The target is an SMI1 / KNR4 family protein from Bacillota.

Target sequence: MTKNEMRNLLHNILELESKKLDMPSVSDWIRIEKKFNHRFSREFRFFIELMAEYDFPGEILNVSSGRTNGNDFIECTYDIERRHGEWEEGLIPFYSIGNGDFFCLLTNEEVNEVVYYYSHENSGIEKEADDFQEWLIQLPFFLR

Starting minibinder sequence: MVTPEEFRRLSPREKFRVIKEALEEIVANDDEEALVELAGLSPDPERFLEAVKREYERIKRRRQ

Computed backbone of the complex, before any changes:
Amino acid sequence: MTKNEMRNLLHNILELESKKLDMPSVSDWIRIEKKFNHRFSREFRFFIELMAEYDFPGEILNVSSGRTNGNDFIECTYDIERRHGEWEEGLIPFYSIGNGDFFCLLTNEEVNEVVYYYSHENSGIEKEADDFQEWLIQLPFFLR
Amino acid sequence: MVTPEEFRRLSPREKFRVIKEALEEIVANDDEEALVELAGLSPDPERFLEAVKREYERIKRRRQ
């Protein structure tokens, strides 16, 4: 899926963001990819870039350094959850839906960018899609 | 209104819709105290309340 195809999919269901978020820099991507020892898919990168343009319900977690805003980065959220001792290594949160639950990418020895839903109620995960692009195609239905 | 037990069994999308509809009503009625009642759907109401309060503020900002 191209970035323009993804933009068209989101444009039909979301309002434009009135307060634009910071776009990730090249160094931001290098930092996060080194942290997780993972090269994010083209589609995931496009999605994170597009979150700056659209008003998503809940919060898409950011790749940008949040020192200025003090907030909900993928890296920061992951570190906090890992410190609590129950968060699976390689489970990368990327979308908070507004109730303490997350959509996450799982990437480890067995899987690469499988999408899971994390439930805070039972600290459990359930598979939502085989990869990020499959999840993204279903997103309009989820949001509608 | 769904019970906490019913809410726990909902799919991610169903949970999202229940929360979204409740927050839209709470914003429309200007009834911020009802967020505490909504948070009662979770076995961890403090974490849930923090998340829904942030979403409540986002919805209010968009409607301005």

Every structure here, and every verdict on whether a mutation strengthens, weakens or maintains binding, is computed rather than measured.

## Phe48Met

Should Phe48Met in the binder be avoided? No, it greatly boosts predicted binding. Phe48, on helix 4, rests against the target's Asn99, whereas methionine only grazes Asn99 and His120. The contacts don't explain so large a gain, though a slim, flexible side chain may fit this polar surface more easily than a rigid ring. This mutant becomes the current lead.

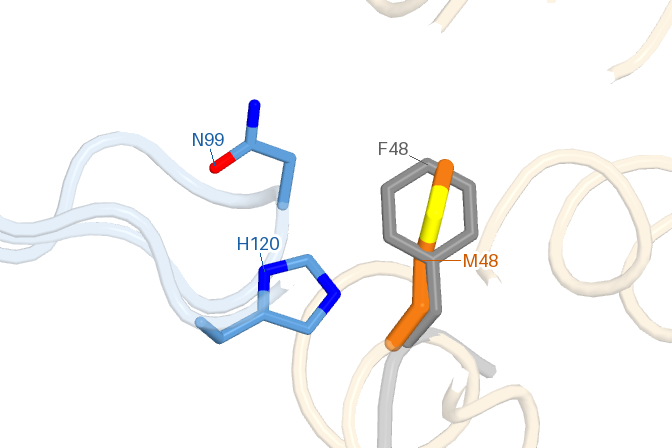
Phe48Met beside target Asn99 and His120, with the old side chain in gray, the new one in orange and target residues in blue. Here and below, any dashes link polar atoms that lie close in one sampled model; the text follows the consensus of the predictions, so the two can differ.

## Arg8Asn and Arg17Asp

Does the binder attach better after Arg8Asn and Arg17Asp? No, it is predicted to attach far less well than the current lead. On helix 1, Asn8 makes fuller contact with target Glu121 than arginine does. On helix 2, Asp17 gives up a faint contact with target Arg144, while binder Arg13 loses its hydrogen bond to that residue's backbone and sits near its positive charge. That disturbance may be the cost, but neither mutation is tested alone.

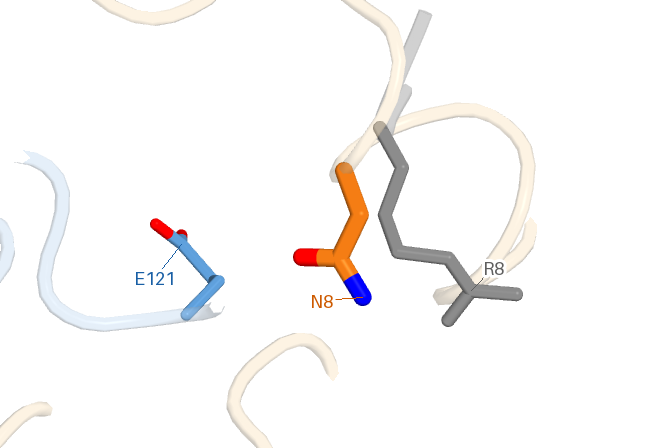
Arg8Asn beside target Glu121.

## Glu55Asp

Which direction does predicted binding move with Glu55Asp? Sharply downward. The binder's Glu55, on helix 4, lies against target Pro57 and hydrogen-bonds to the backbone of Gly58. Aspartate keeps the charge and the bond but leans on Gly58 instead of Pro57. It is one methylene shorter, which suggests that reach matters along this target loop.

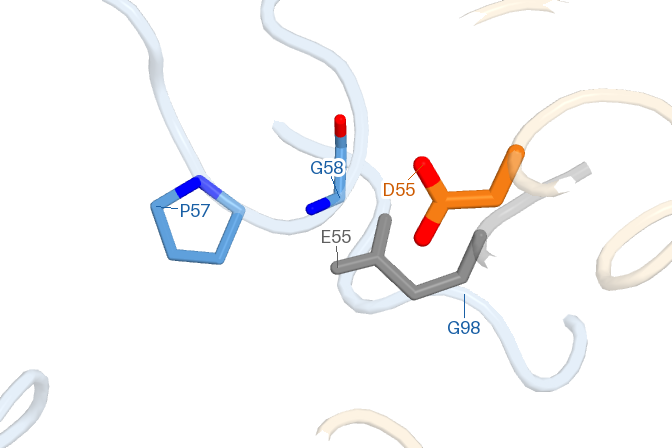
Glu55Asp with target Pro57, Gly58 and Gly98.

## Pro43Glu and Arg58Phe

Should the pairing of Pro43Glu and Arg58Phe be avoided? Yes, modelled binding drops. Arg58, on helix 4, forms a salt bridge with target Asp55, hydrogen-bonds to the Phe56 backbone and touches Pro57. Phenylalanine can make neither polar link and settles against target Glu59, Gly70 and Asn71. In the binder's loop, Glu43 gains a backbone hydrogen bond to target Glu121 but brings two negative charges together. Either mutation could be responsible.

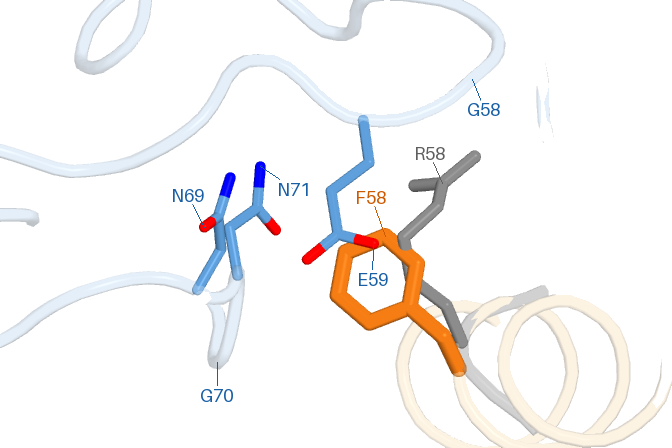
Arg58Phe near target Glu59, Gly70 and Asn71, with the old binder overlaid on the new pose.

## Lys15Met

Does Lys15Met help the binder hold the target? No, the predicted hold is much weaker. Lys15, on helix 2, forms a salt bridge with target Glu121. Methionine is similarly long but uncharged, and it only brushes target Ile97, Asn99, Asp101 and Tyr117. The binder shifts, and its Arg13 loses contact with target Phe141, so the charge pair probably helps to position the helix.

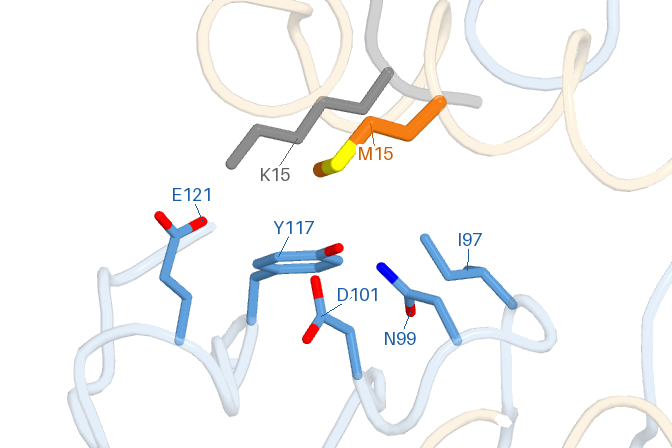
Lys15Met among target Ile97, Asn99, Asp101, Tyr117 and Glu121.

## Arg47Gln and Arg58Trp

Where does computed binding go with Arg47Gln and Arg58Trp? A long way down. In the current lead, these helix 4 arginines form salt bridges, Arg47 with target Glu81 and Arg58 with target Asp55. The mutant cannot be placed reliably on the target, so its contacts are unknown. Removing both positive charges from an acidic surface is a plausible cause, though their shares cannot be separated.

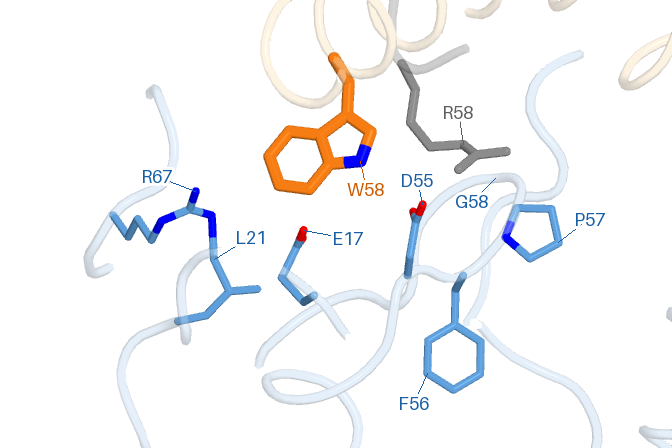
Arg58Trp with target residues including Asp55, Phe56 and Pro57.

## Phe7Tyr

Is Phe7Tyr a mutation to avoid? No, it improves predicted binding. Phe7, on helix 1, only skims target Glu121, whereas tyrosine makes a hydrogen bond to target Asn99. The added hydroxyl seems to give a mostly idle ring a polar partner while preserving its shape. Phe7Tyr joins Phe48Met in the current lead.

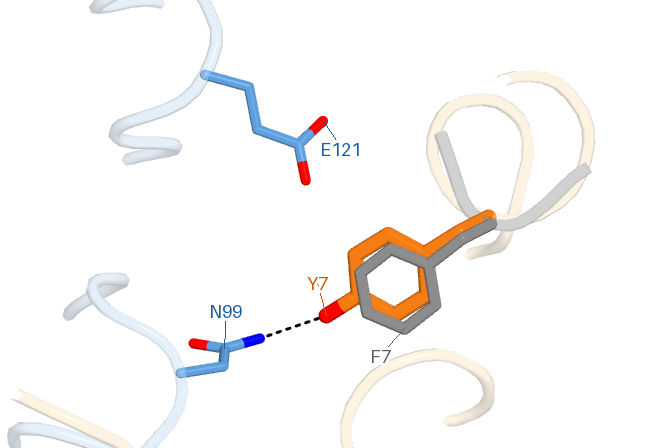
Phe7Tyr with target Asn99 and Glu121.

## Asp44Asn

Does the binder attach better after Asp44Asn? No, it is expected to attach about as before. This loop position makes only glancing contact with target His120 as either residue, so its charge appears to matter little. Elsewhere, binder Met48 settles against His120, and binder Arg62 trades contact with target Glu15 for a salt bridge with Glu17. The mutation is not carried forward.

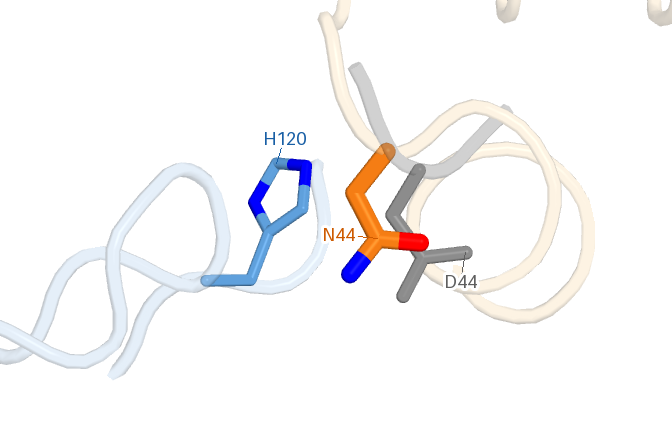
Asp44Asn beside target His120.

## Arg13Tyr

Which way does Arg13Tyr move predicted binding? Downward. Arg13, on helix 2, hydrogen-bonds to the backbones of target Phe141 and Arg144 while lying against Phe141 and Phe142. Tyrosine instead meets target Phe103, Trp135, Gln138 and Phe142, with a hydrogen bond to Trp135. Meanwhile, binder Phe16 loses target Phe142, and binder Arg58 loses its salt bridge with target Asp55. The new aromatic contacts apparently fail to repay those losses.

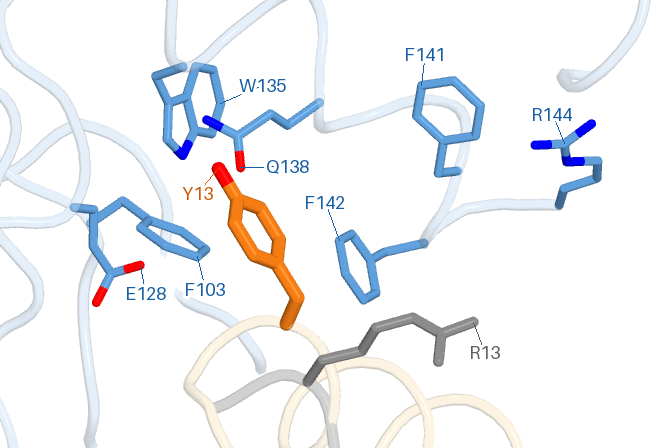
Arg13Tyr with target residues including Phe103, Trp135, Phe141, Phe142 and Arg144.

## Arg54Leu

Is Arg54Leu best avoided? Yes, computed binding falls. Arg54, on helix 4, makes a salt bridge with target Glu59, while the shorter, uncharged leucine finds no lasting partner. Binder Arg13 also loses its hydrogen bond to the target's Arg144 backbone. The acidic loop facing position 54 seems to call for a long, positive side chain.

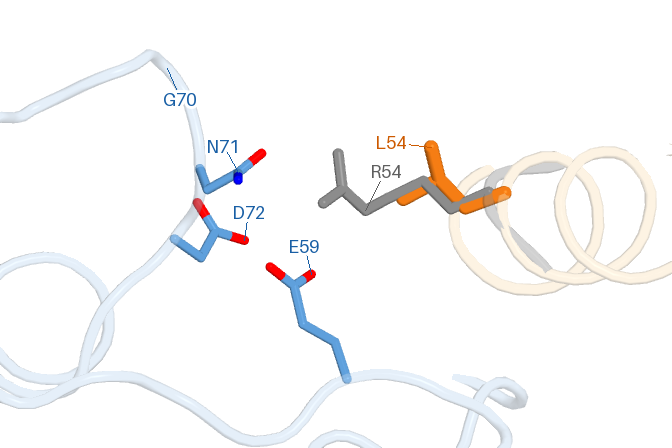
Arg54Leu near target Glu59, Gly70, Asn71 and Asp72.

## Val52Leu

Does Val52Leu give the binder a better grip? No, the predicted grip is much the same. Both side chains, on helix 4, scarcely reach target Gly98. Binder Ala51 gains contact with that glycine, while binder Arg62 loses close packing with target Glu15 and Asp55. Position 52 appears to tolerate a little extra bulk without profiting from it, and the current lead keeps valine.

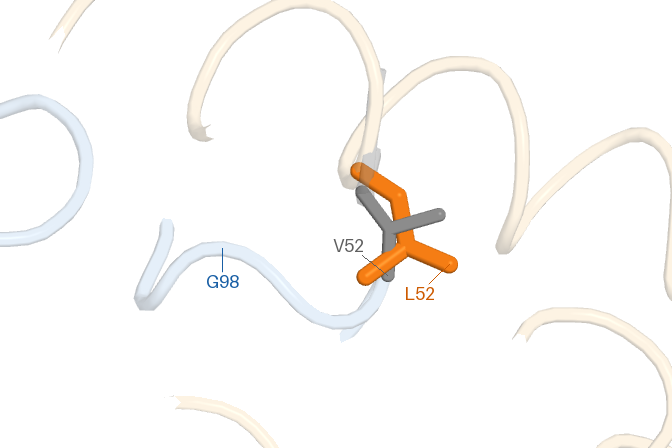
Val52Leu beside target Gly98.

## Pro12Leu and Arg13Leu

In which direction do Pro12Leu and Arg13Leu take modelled binding? Steeply downward. On helix 2, Leu12 adds target Ile97 and Phe103 to proline's contact with Tyr117. Leu13 touches target Leu143 and Arg144 but cannot supply arginine's hydrogen bonds. The binder shifts, breaking the salt bridges from its Lys15 to target Glu121 and from its Arg54 to target Glu59. Added hydrophobic contact seems a poor trade for these polar links, although the blame cannot be pinned on one mutation.

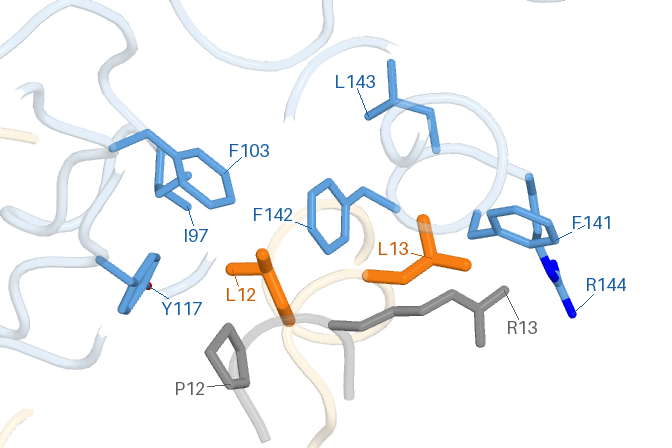
Pro12Leu and Arg13Leu with target Ile97, Phe103, Tyr117 and Phe141 through Arg144.

## Lys15Asp

Should a designer steer clear of Lys15Asp? Yes, predicted binding drops heavily. Lysine's salt bridge with target Glu121 disappears, and aspartate puts a negative charge near both Glu121 and Asp101 of the target. Repulsion probably contributes, but neutral methionine also fares badly here, so the missing positive charge is the likelier common cause.

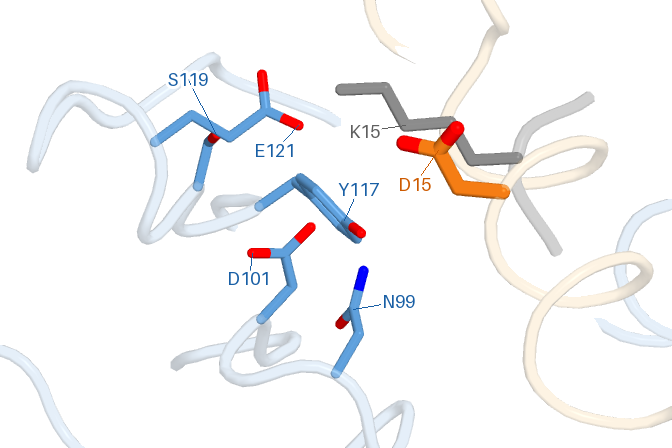
Lys15Asp with target residues including Asp101, Tyr117 and Glu121.

## Lys15Asn and Phe16Val

Does the binder attach better with Lys15Asn and Phe16Val? No, it is predicted to attach less well. Asn15 replaces the salt bridge to target Glu121 with a hydrogen bond to Tyr117. Next door on helix 2, Phe16 nestles among target Pro57, Phe142 and Leu143, whereas the smaller valine meets Ile97 and Phe103. The decline fits the other Lys15 mutants, but losing the ring may matter too.

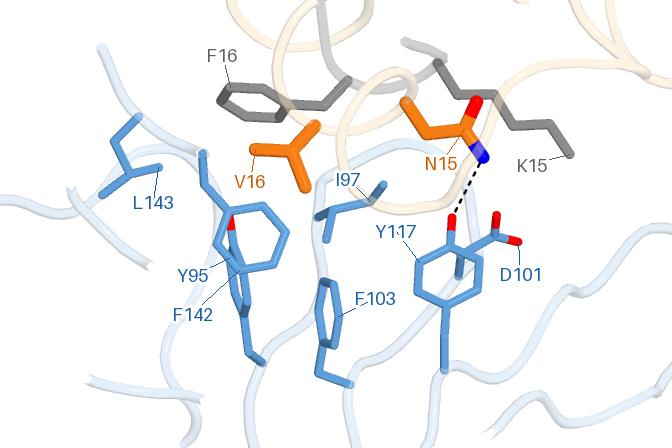
Lys15Asn and Phe16Val with target residues including Ile97, Phe103, Tyr117, Phe142 and Leu143.

## Ile19Val and Lys20Gln

Which way does predicted binding move with Ile19Val and Lys20Gln? Upward. On helix 2, Ile19 only grazes target Gly98 and Asn99, while valine sits against Asn99. Lys20 has no steady partner, and glutamine lightly touches target Pro57, Gly58 and Ile97. Binder Phe16 also gains contact with target Ile97, and binder Ala51 with target Gly98. Less bulk or less charge may let the helices settle closer, though neither mutation can be credited alone. Both enter the current lead.

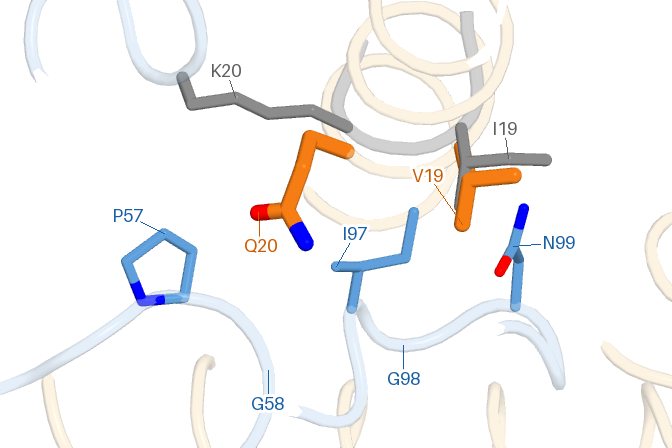
Ile19Val and Lys20Gln with target Pro57, Gly58, Ile97, Gly98 and Asn99.

## Glu55Phe

Should Glu55Phe be avoided? Yes, expected binding declines. On helix 4, phenylalanine lies against target Gly58 and Gly98 but cannot make glutamate's hydrogen bond to the Gly58 backbone. Nearby, binder Arg58 loses both its salt bridge with target Asp55 and its bond to the Phe56 backbone. The ring seems to unsettle a polar network, and the current lead keeps glutamate.

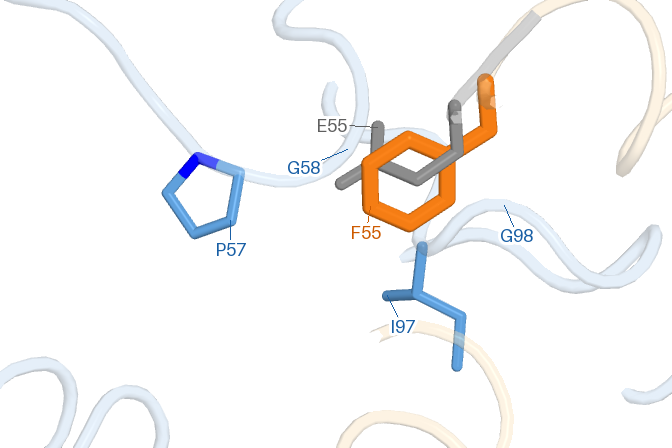
Glu55Phe with target Pro57, Gly58, Ile97 and Gly98.

## The best design and what the target wants

The best design in the series carries Phe7Tyr, Ile19Val, Lys20Gln and Phe48Met. It is predicted to bind far better than the start, with a confidently modelled interface.

Final sequence: MVTPEEYRRLSPREKFRVVQEALEEIVANDDEEALVELAGLSPDPERMLEAVKREYERIKRRRQ

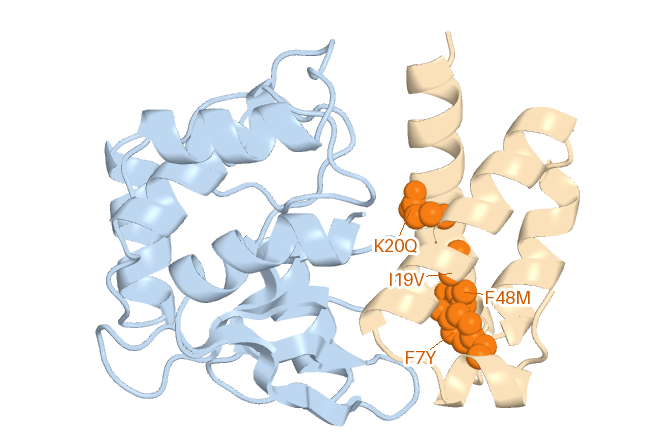
The final complex, with the target in pale blue, the binder in pale orange and side chains that differ from the start as orange spheres.

The predictions favor long, positive side chains facing the target's acids: binder Lys15 with Glu121, Arg47 with Glu81, Arg54 with Glu59, and Arg58 and Arg62 with Asp55. Single mutations support Lys15 and Arg54, whereas Arg47 and Arg58 change only in double mutants and Arg62 is untested. They also favor binder side chains that reach the target's backbone, with arginine at 13 and glutamate, rather than the shorter aspartate, at 55.

Binder Phe16 covers the target's hydrophobic patch of Pro57, Ile97, Phe142 and Leu143. Around target Asn99, the preferred binder residues are a flexible methionine at 48, a hydrogen-bonding tyrosine at 7, and a compact valine at 19 paired with glutamine at 20. Conservative swaps at 44 and 52 make little difference. The predictions argue against a phenylalanine ring at 48, an acidic or neutral residue at 15, and trading salt bridges or backbone hydrogen bonds for extra hydrophobic contact.